Side-chain swaps in a minibinder against ribosomal protein uS10

The target is a eukaryotic protein containing the small ribosomal subunit uS10 domain.

Target sequence: MAYQAVKPAKVGMEEPQEQVHKIRITLSSKNVKNLEKVCADLVRGAKDKRLRVKGPVRMPTKVLHITTRKSPCGEGTNTWDTFELRVHKRVIDLFSSPDVVKQITSITIEPGVEVEVTIADS

Starting design: SKEKEIYRYFIRIFRMMIKYLKEDIEEFKEIKKRAKDPELVQRVIEEYERGVRRNERAVEQLEELLRQ

Predicted structure:
């Protein structure tokens, strides 16, 4: 049954002469305004350097509830408040040459939440 | 060179992150003064301090690449 002339998803390919690698940058911060500033500067700078960029993509916010004292001594019932520690997270993908990717990933590959660089083939 | 322009770009990003991580650390230190479990907050502070050192190392290495 049916016509199936669908080509694989290799459509519109003007592959670069050099192979490019995807650098996934994961940014996190308690302060969403600071995070947004870094994301904006990252995207703007990538466009200025004519790097292909995707994102920022919002990731689930990590929320911790921290109990604090209303009073220095911490005595008594109901002397505690709770506030939320929110850690916001964004992911931005950049596409760059293998040489630049190798240099950057050699100095930034560590398990961390503030900046994380990963390599993926495009 | 184009490579060096990209290194300067990443240096700028990492320096912004260092600044903001340091701001976050100062806020966590204030929270620690009032926290029921200050060691929990201290562990978060230490995690962020490690992030600052990683970003500082990254900046130093990129700056060395610029001098070549």
């Amino acid at each position: 049954m049916a016509y199936q002339a669908v080509k694989p998803a290799k459509v519109g390919m003007e592959e670069p002469q050099e192979q490019v690698h995807k650098i996934r940058i994961t940014l996190s911060s308690k302060n969403v305004k600071n995070l947004e500033k870094v994301c904006a500067d990252l995207v703007r700078g990538a466009k200025d350097k004519r790097l292909r960029v995707k994102g920022p993509v919002r990731m689930p916010t990590k929320v911790l509830h921290i109990t604090t004292r209303k009073s220095p001594c911490g005595e008594g019932t109901n002397t505690w408040d709770t506030f939320e520690l929110r850690v916001h997270k964004r992911v931005i993908d950049l596409f760059s040459s293998p040489d630049v990717v190798k240099q950057i990933t050699s100095i930034t590959i560590e398990p961390g939440v503030e900046v994380e660089v990963t390599i993926a083939d495009s | 060179s184009k490579e060096k322009e990209i290194y300067r770009y990443f240096i700028r990003i990492f320096r912004m992150m260092i600044k903001y991580l340091k701001e976050d650390i100062e806020e966590f230190k204030e929270i620690k003064k009032r926290a029921k479990d200050p060691e929990l907050v201290q562990r978060v502070i230490e995690e962020y301090e490690r992030g600052v050192r990683r970003n500082e190392r990254a900046v130093e290495q990129l700056e060395e690449l610029l001098r070549q």

The 68-residue binder has two helices. In the first, Y9, F10, I13 and M17 cover a hydrophobic surface that includes target V38, L42 and I104, while D24 and E27 make polar contacts around target K30. The connecting loop meets target T67 and W80, and the second helix rests against target I107.

No assay is involved: the structures are predicted, and each outcome is computed from the modelled interface. Every variant is built on and compared with the best design so far, called the reference. Swaps always name binder residues.

1. A58L enlarges a second-helix alanine that touches target I107. The swap is predicted to be advantageous and enters the reference. L58 only grazes target I104, but binder Y7 now reaches target V100, binder Y48 meets target P111, and binder R50 forms a salt bridge with target E110. The benefit may therefore be indirect.

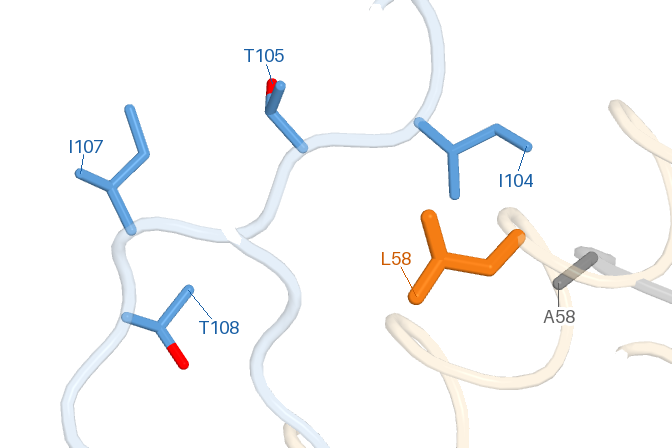
A58L is shown with the old side chain gray, the new one orange, and target I104, T105, I107 and T108 blue. Here and below, any dashes link polar atoms that lie close in one sampled model; the discussion ignores those that don't recur across predictions.

2. R12K+F28M+L40F changes an arginine brushing target D41, a ring against target K30 and L85, and a leucine grazing target I66. The set is predicted to be tolerated, with no clear change, so the reference stays. M28 keeps only target L85, while F40 settles against target I66, perhaps balancing the loss.

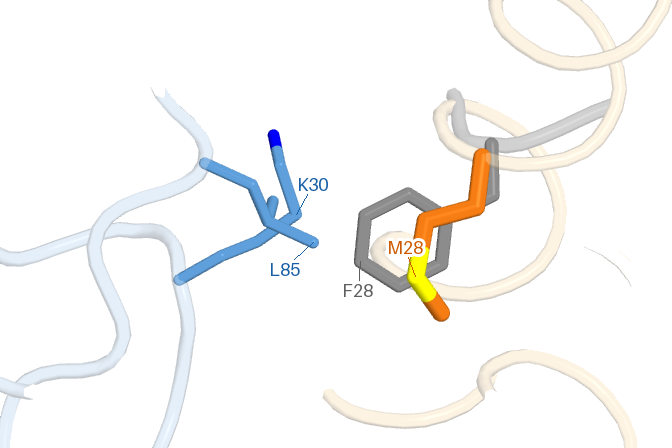
F28M is shown beside target K30 and L85.

3. Y9W+F28L+R54N alters both helices. Y9 lies against target L42, G45 and A46 and hydrogen-bonds to the backbone there, F28 touches target K30 and L85, and R54 meets target S106 and T108. The combination is expected to help and becomes the reference. In a shifted pose, W9 gives up the hydrogen bonds but also reaches target K49, L51 and L94. L28 keeps the same partners, and N54 bonds to the backbone of target E110. The larger ring plausibly buries more nonpolar surface, though no swap can be credited alone.

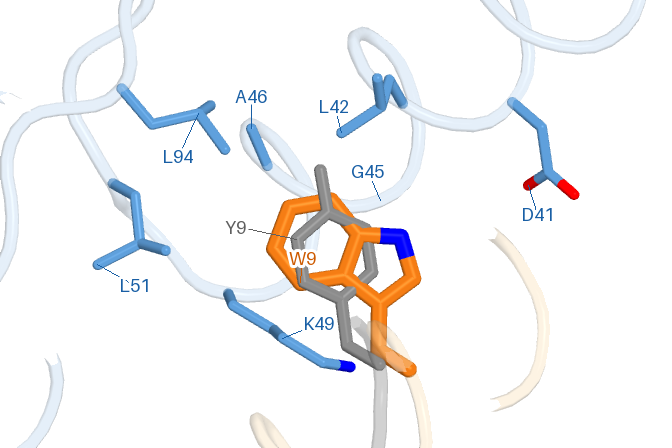
Y9W is shown among target L42, G45, A46, K49, L51 and L94.

4. D24T+Q61M replaces an aspartate hydrogen-bonded to target S29 and the backbone of target K30, plus a glutamine against target I107. The pair is predicted to be very damaging and is dropped. M61 still touches target I107, but T24 leans on target K30 without the hydrogen bonds, making the missing carboxylate the likelier cause.

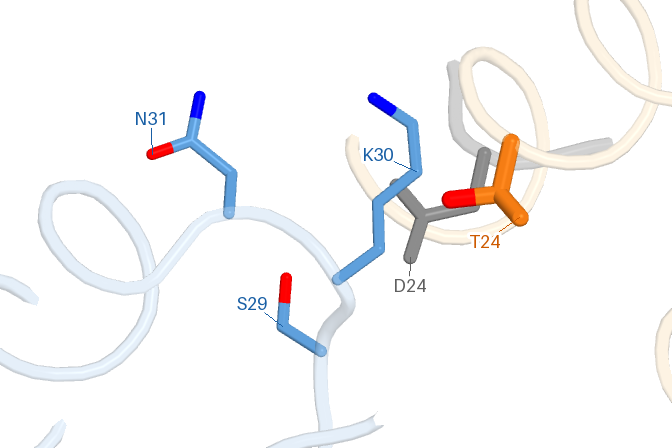
D24T is shown with target S29, K30 and N31.

5. M16K+M17P+L28E changes three first-helix residues: M16 touches target K37, V38 and D41, M17 touches target L27 and V38, and L28 touches target K30 and L85. This variant is expected to hurt badly, and the binder can no longer be placed reliably. Proline probably disrupts the helix, and charges may suit these formerly nonpolar positions poorly.

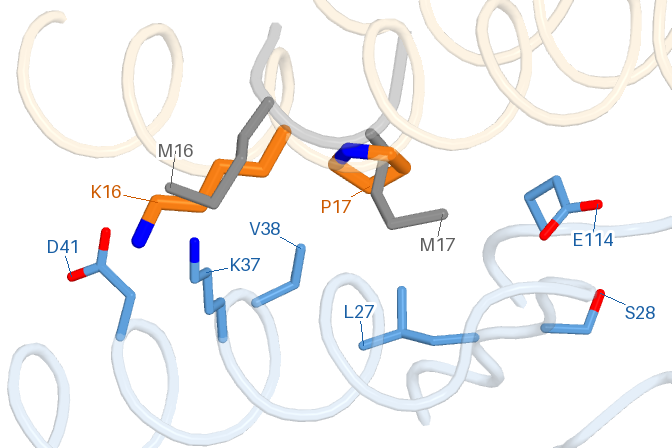
M17P and M16K are laid onto the reference pose near target L27, K37, V38 and D41.

6. D24S+R34S shortens the aspartate bonded to target S29 and K30, and an arginine that touches target T68 and bonds to the backbone of target R69. The result is predicted to be strongly damaging. S34 retains only the backbone-to-backbone bond, and S24 loses its hydrogen bonds. As in variant 4, a short hydroxyl side chain seems a poor substitute for aspartate, although neither variant isolates it.

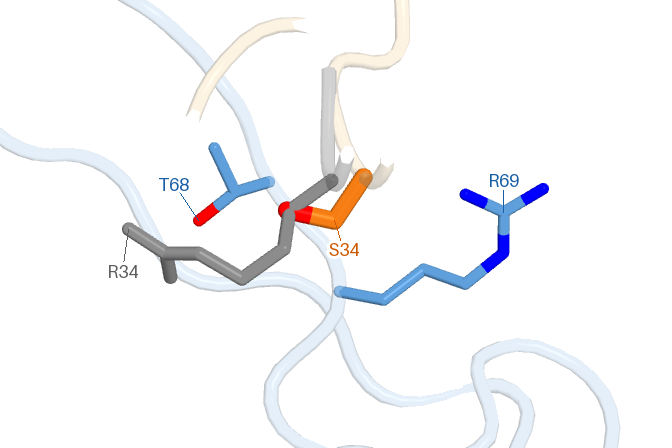
R34S is shown next to target T68 and R69.

7. I6E+M16F replaces an isoleucine against target V100 and the methionine spanning target K37, V38 and D41. Together they are expected to hurt considerably. E6 gains hydrogen bonds to target S97, while F16 keeps only target V38. Placing a charge against target L51 and V100 may cost more than those bonds repay, and the rigid ring may fit less well than methionine.

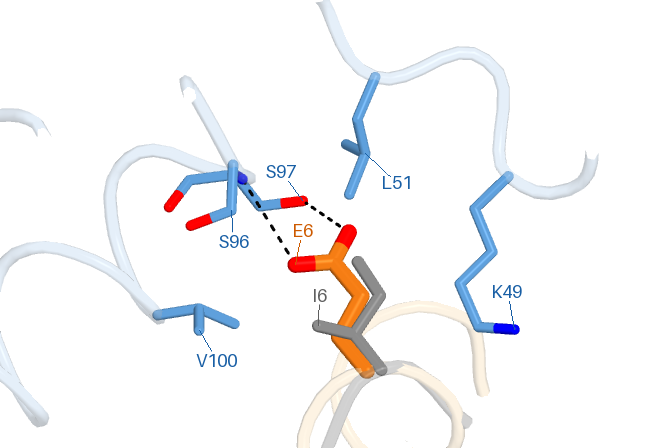
I6E is shown near target K49, L51, S97 and V100.

8. F10V trims a ring that sits against target L94 and I104. This single swap is predicted to be damaging. V10 scarcely reaches target I104, the pose shifts, and binder R53 and N54 lose their bonds to target E110. The ring's bulk likely fills this hydrophobic patch and helps set the position of both helices.

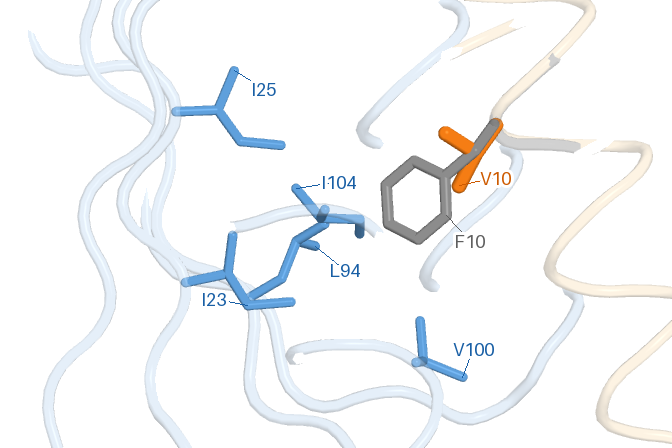
F10V is shown with target I23, I25, L94, V100 and I104.

9. M17A+Q61E changes the methionine on target L27 and V38 and the glutamine on target I107. The variant is expected to hurt greatly. E61 keeps its neighbour, whereas A17 loses both and merely brushes target V115. An unfilled hydrophobic space is the probable cause, though the new charge may contribute.

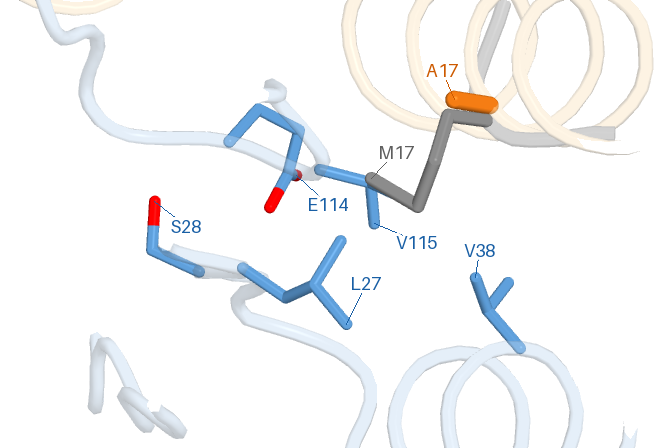
M17A is shown among target L27, V38 and V115.

10. I13R+L21R replaces an isoleucine against target D41 and L42 and a leucine in light contact with target S28. The swaps are predicted to be severely damaging, and no dependable pose emerges. Although target D41 offers an opposite charge, position 13 may be too enclosed for arginine.

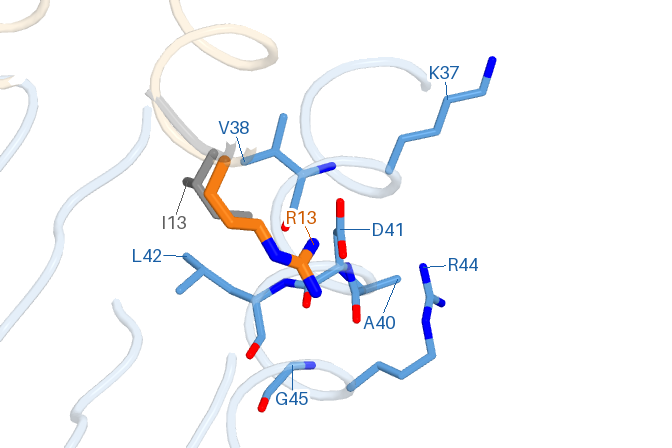
I13R is overlaid on the reference pose beside target V38, D41, L42 and R44.

11. F14L+L21N+E27Q alters a phenylalanine with no steady target partner, the leucine near target S28, and a glutamate salt-bridged to target K30. All three together are predicted to be tolerated, but bring no clear gain and are not kept. L14 grazes target V115, N21 meets target E114, and Q27 hydrogen-bonds to target K30, suggesting that a neutral polar contact can stand in for the salt bridge.

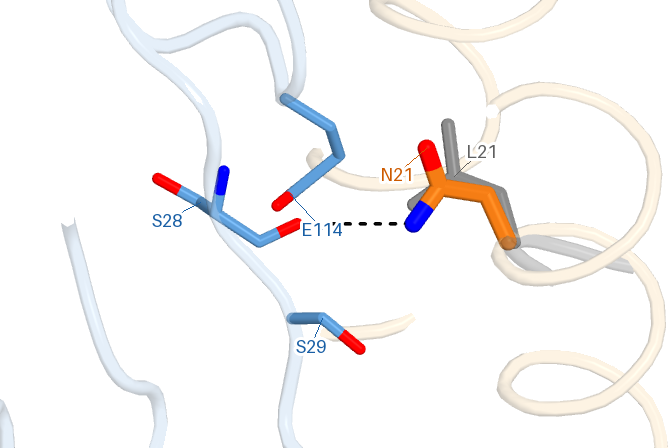
L21N is shown with target S28, S29 and E114.

12. E5M+F14D changes a glutamate that just reaches target K49, along with the same partnerless phenylalanine. This pair is expected to hurt severely, leaving the binder's placement uncertain. The old contacts do not explain this. Since leucine is accommodated in variant 11, position 14 may need a nonpolar residue to support the binder's fold or avoid burying a charge.

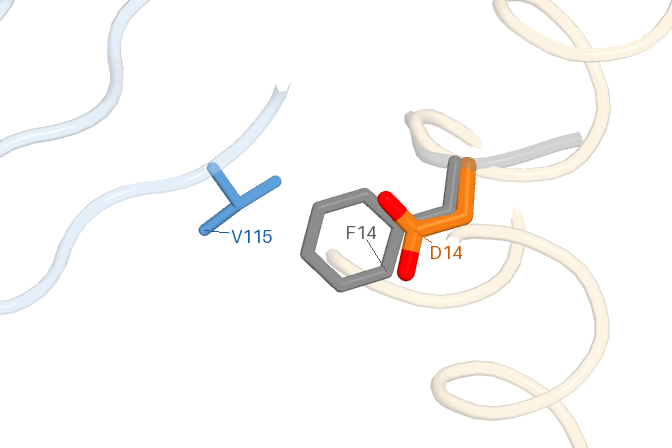
F14D is laid onto the reference pose near target V115.

13. D37E+Y48F lengthens a loop residue with no lasting target contact and removes the hydroxyl from a tyrosine bonded to the backbone of target K30. The variant is predicted to be advantageous and becomes the reference. E37 still has no steady partner, while F48 nestles against target S29, K30 and V87, and binder L40 gains target I66. Closer ring packing is a plausible explanation, but the loop swap cannot be excluded.

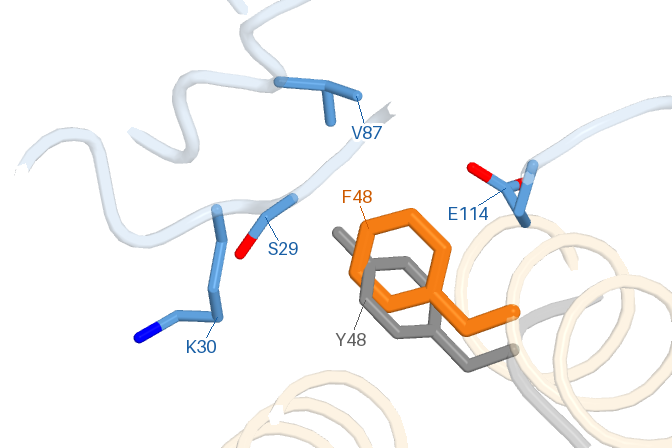
Y48F is shown beside target S29, K30, V87 and E114.

14. K33A+K36R replaces two lysines: K33 has no steady target contact, and K36 touches target T67 and W80, pairing backbones with the former. The changes are predicted to be neutral, so the reference stands. A33 stays free and R36 repeats the old contacts, probably because backbone bonding and a long side chain are both preserved.

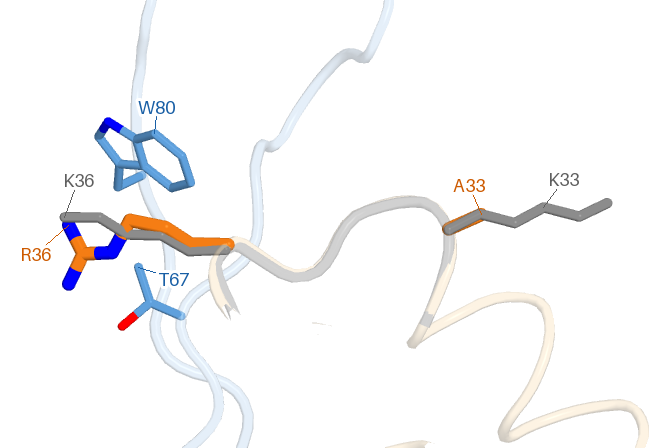
K36R and K33A are shown with target T67 and W80.

15. M16L+E23R+L28R changes the methionine on target K37 and V38, a glutamate skimming target N34, and the leucine on target K30 and L85. The set is predicted to be highly damaging and yields no trustworthy pose. R28 would bring positive charge beside a target lysine and leucine, a likely mismatch, though the other swaps may share the blame.

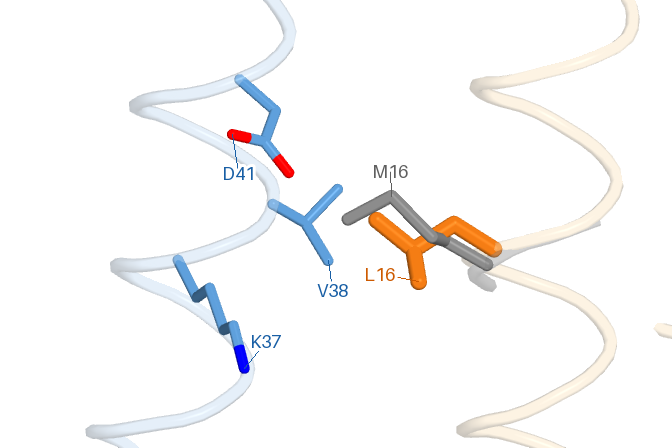
M16L is shown near target K37, V38 and D41.

16. E3K reverses a negative charge lying close to the similarly charged target D99. It is expected neither to help nor to hurt appreciably, and is not kept. K3 touches target D99 and V100, but charge at this presumably exposed helix end seems to matter little.

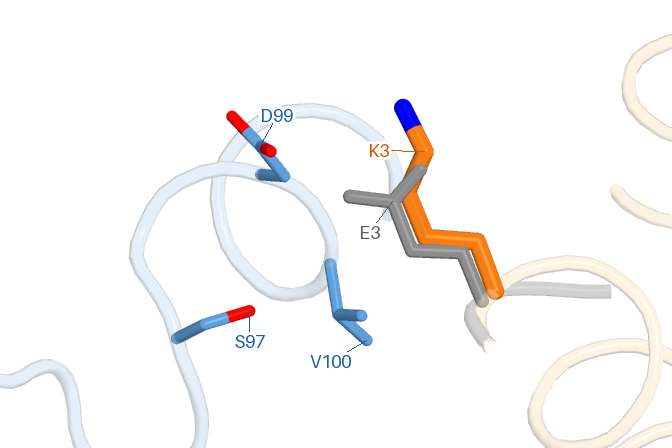
E3K is shown with target S97, D99 and V100.

The best design is variant 13, which carries Y9W+F28L+D37E+Y48F+R54N+A58L. It is predicted to be far better than the start, with a confidently modelled interface.

Final design: SKEKEIYRWFIRIFRMMIKYLKEDIEELKEIKKRAKEPELVQRVIEEFERGVRNNERLVEQLEELLRQ

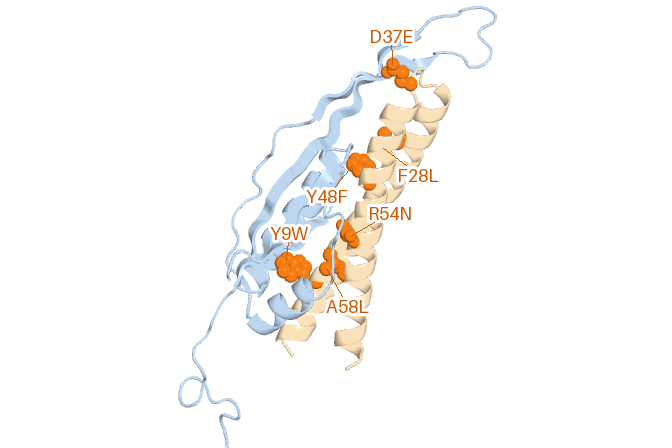
The final complex is shown with the target pale blue, the binder pale orange, and side chains that differ from the start as orange spheres.

The predictions favor a substantial nonpolar face along the binder's first helix: W9 and F10 over target L42, L94 and I104, with I6, I13, M16 and M17 alongside. Only F10 among these is tested alone. They also favor D24 hydrogen-bonding to target S29 and K30, a nonpolar residue at binder position 28 against target L85, and backbone pairing with target T67 and R69. On the second helix, the preferred design places F48 against target V87, N54 by target I109, and L58 by target I107.

Binder positions 3, 33 and 36 appear permissive. The predictions argue against shrinking F10 and, on the less direct evidence of combined swaps, against shrinking M17, replacing M16 or D24, putting proline in the first helix, or introducing charge at binder positions 6, 13, 14 and 28.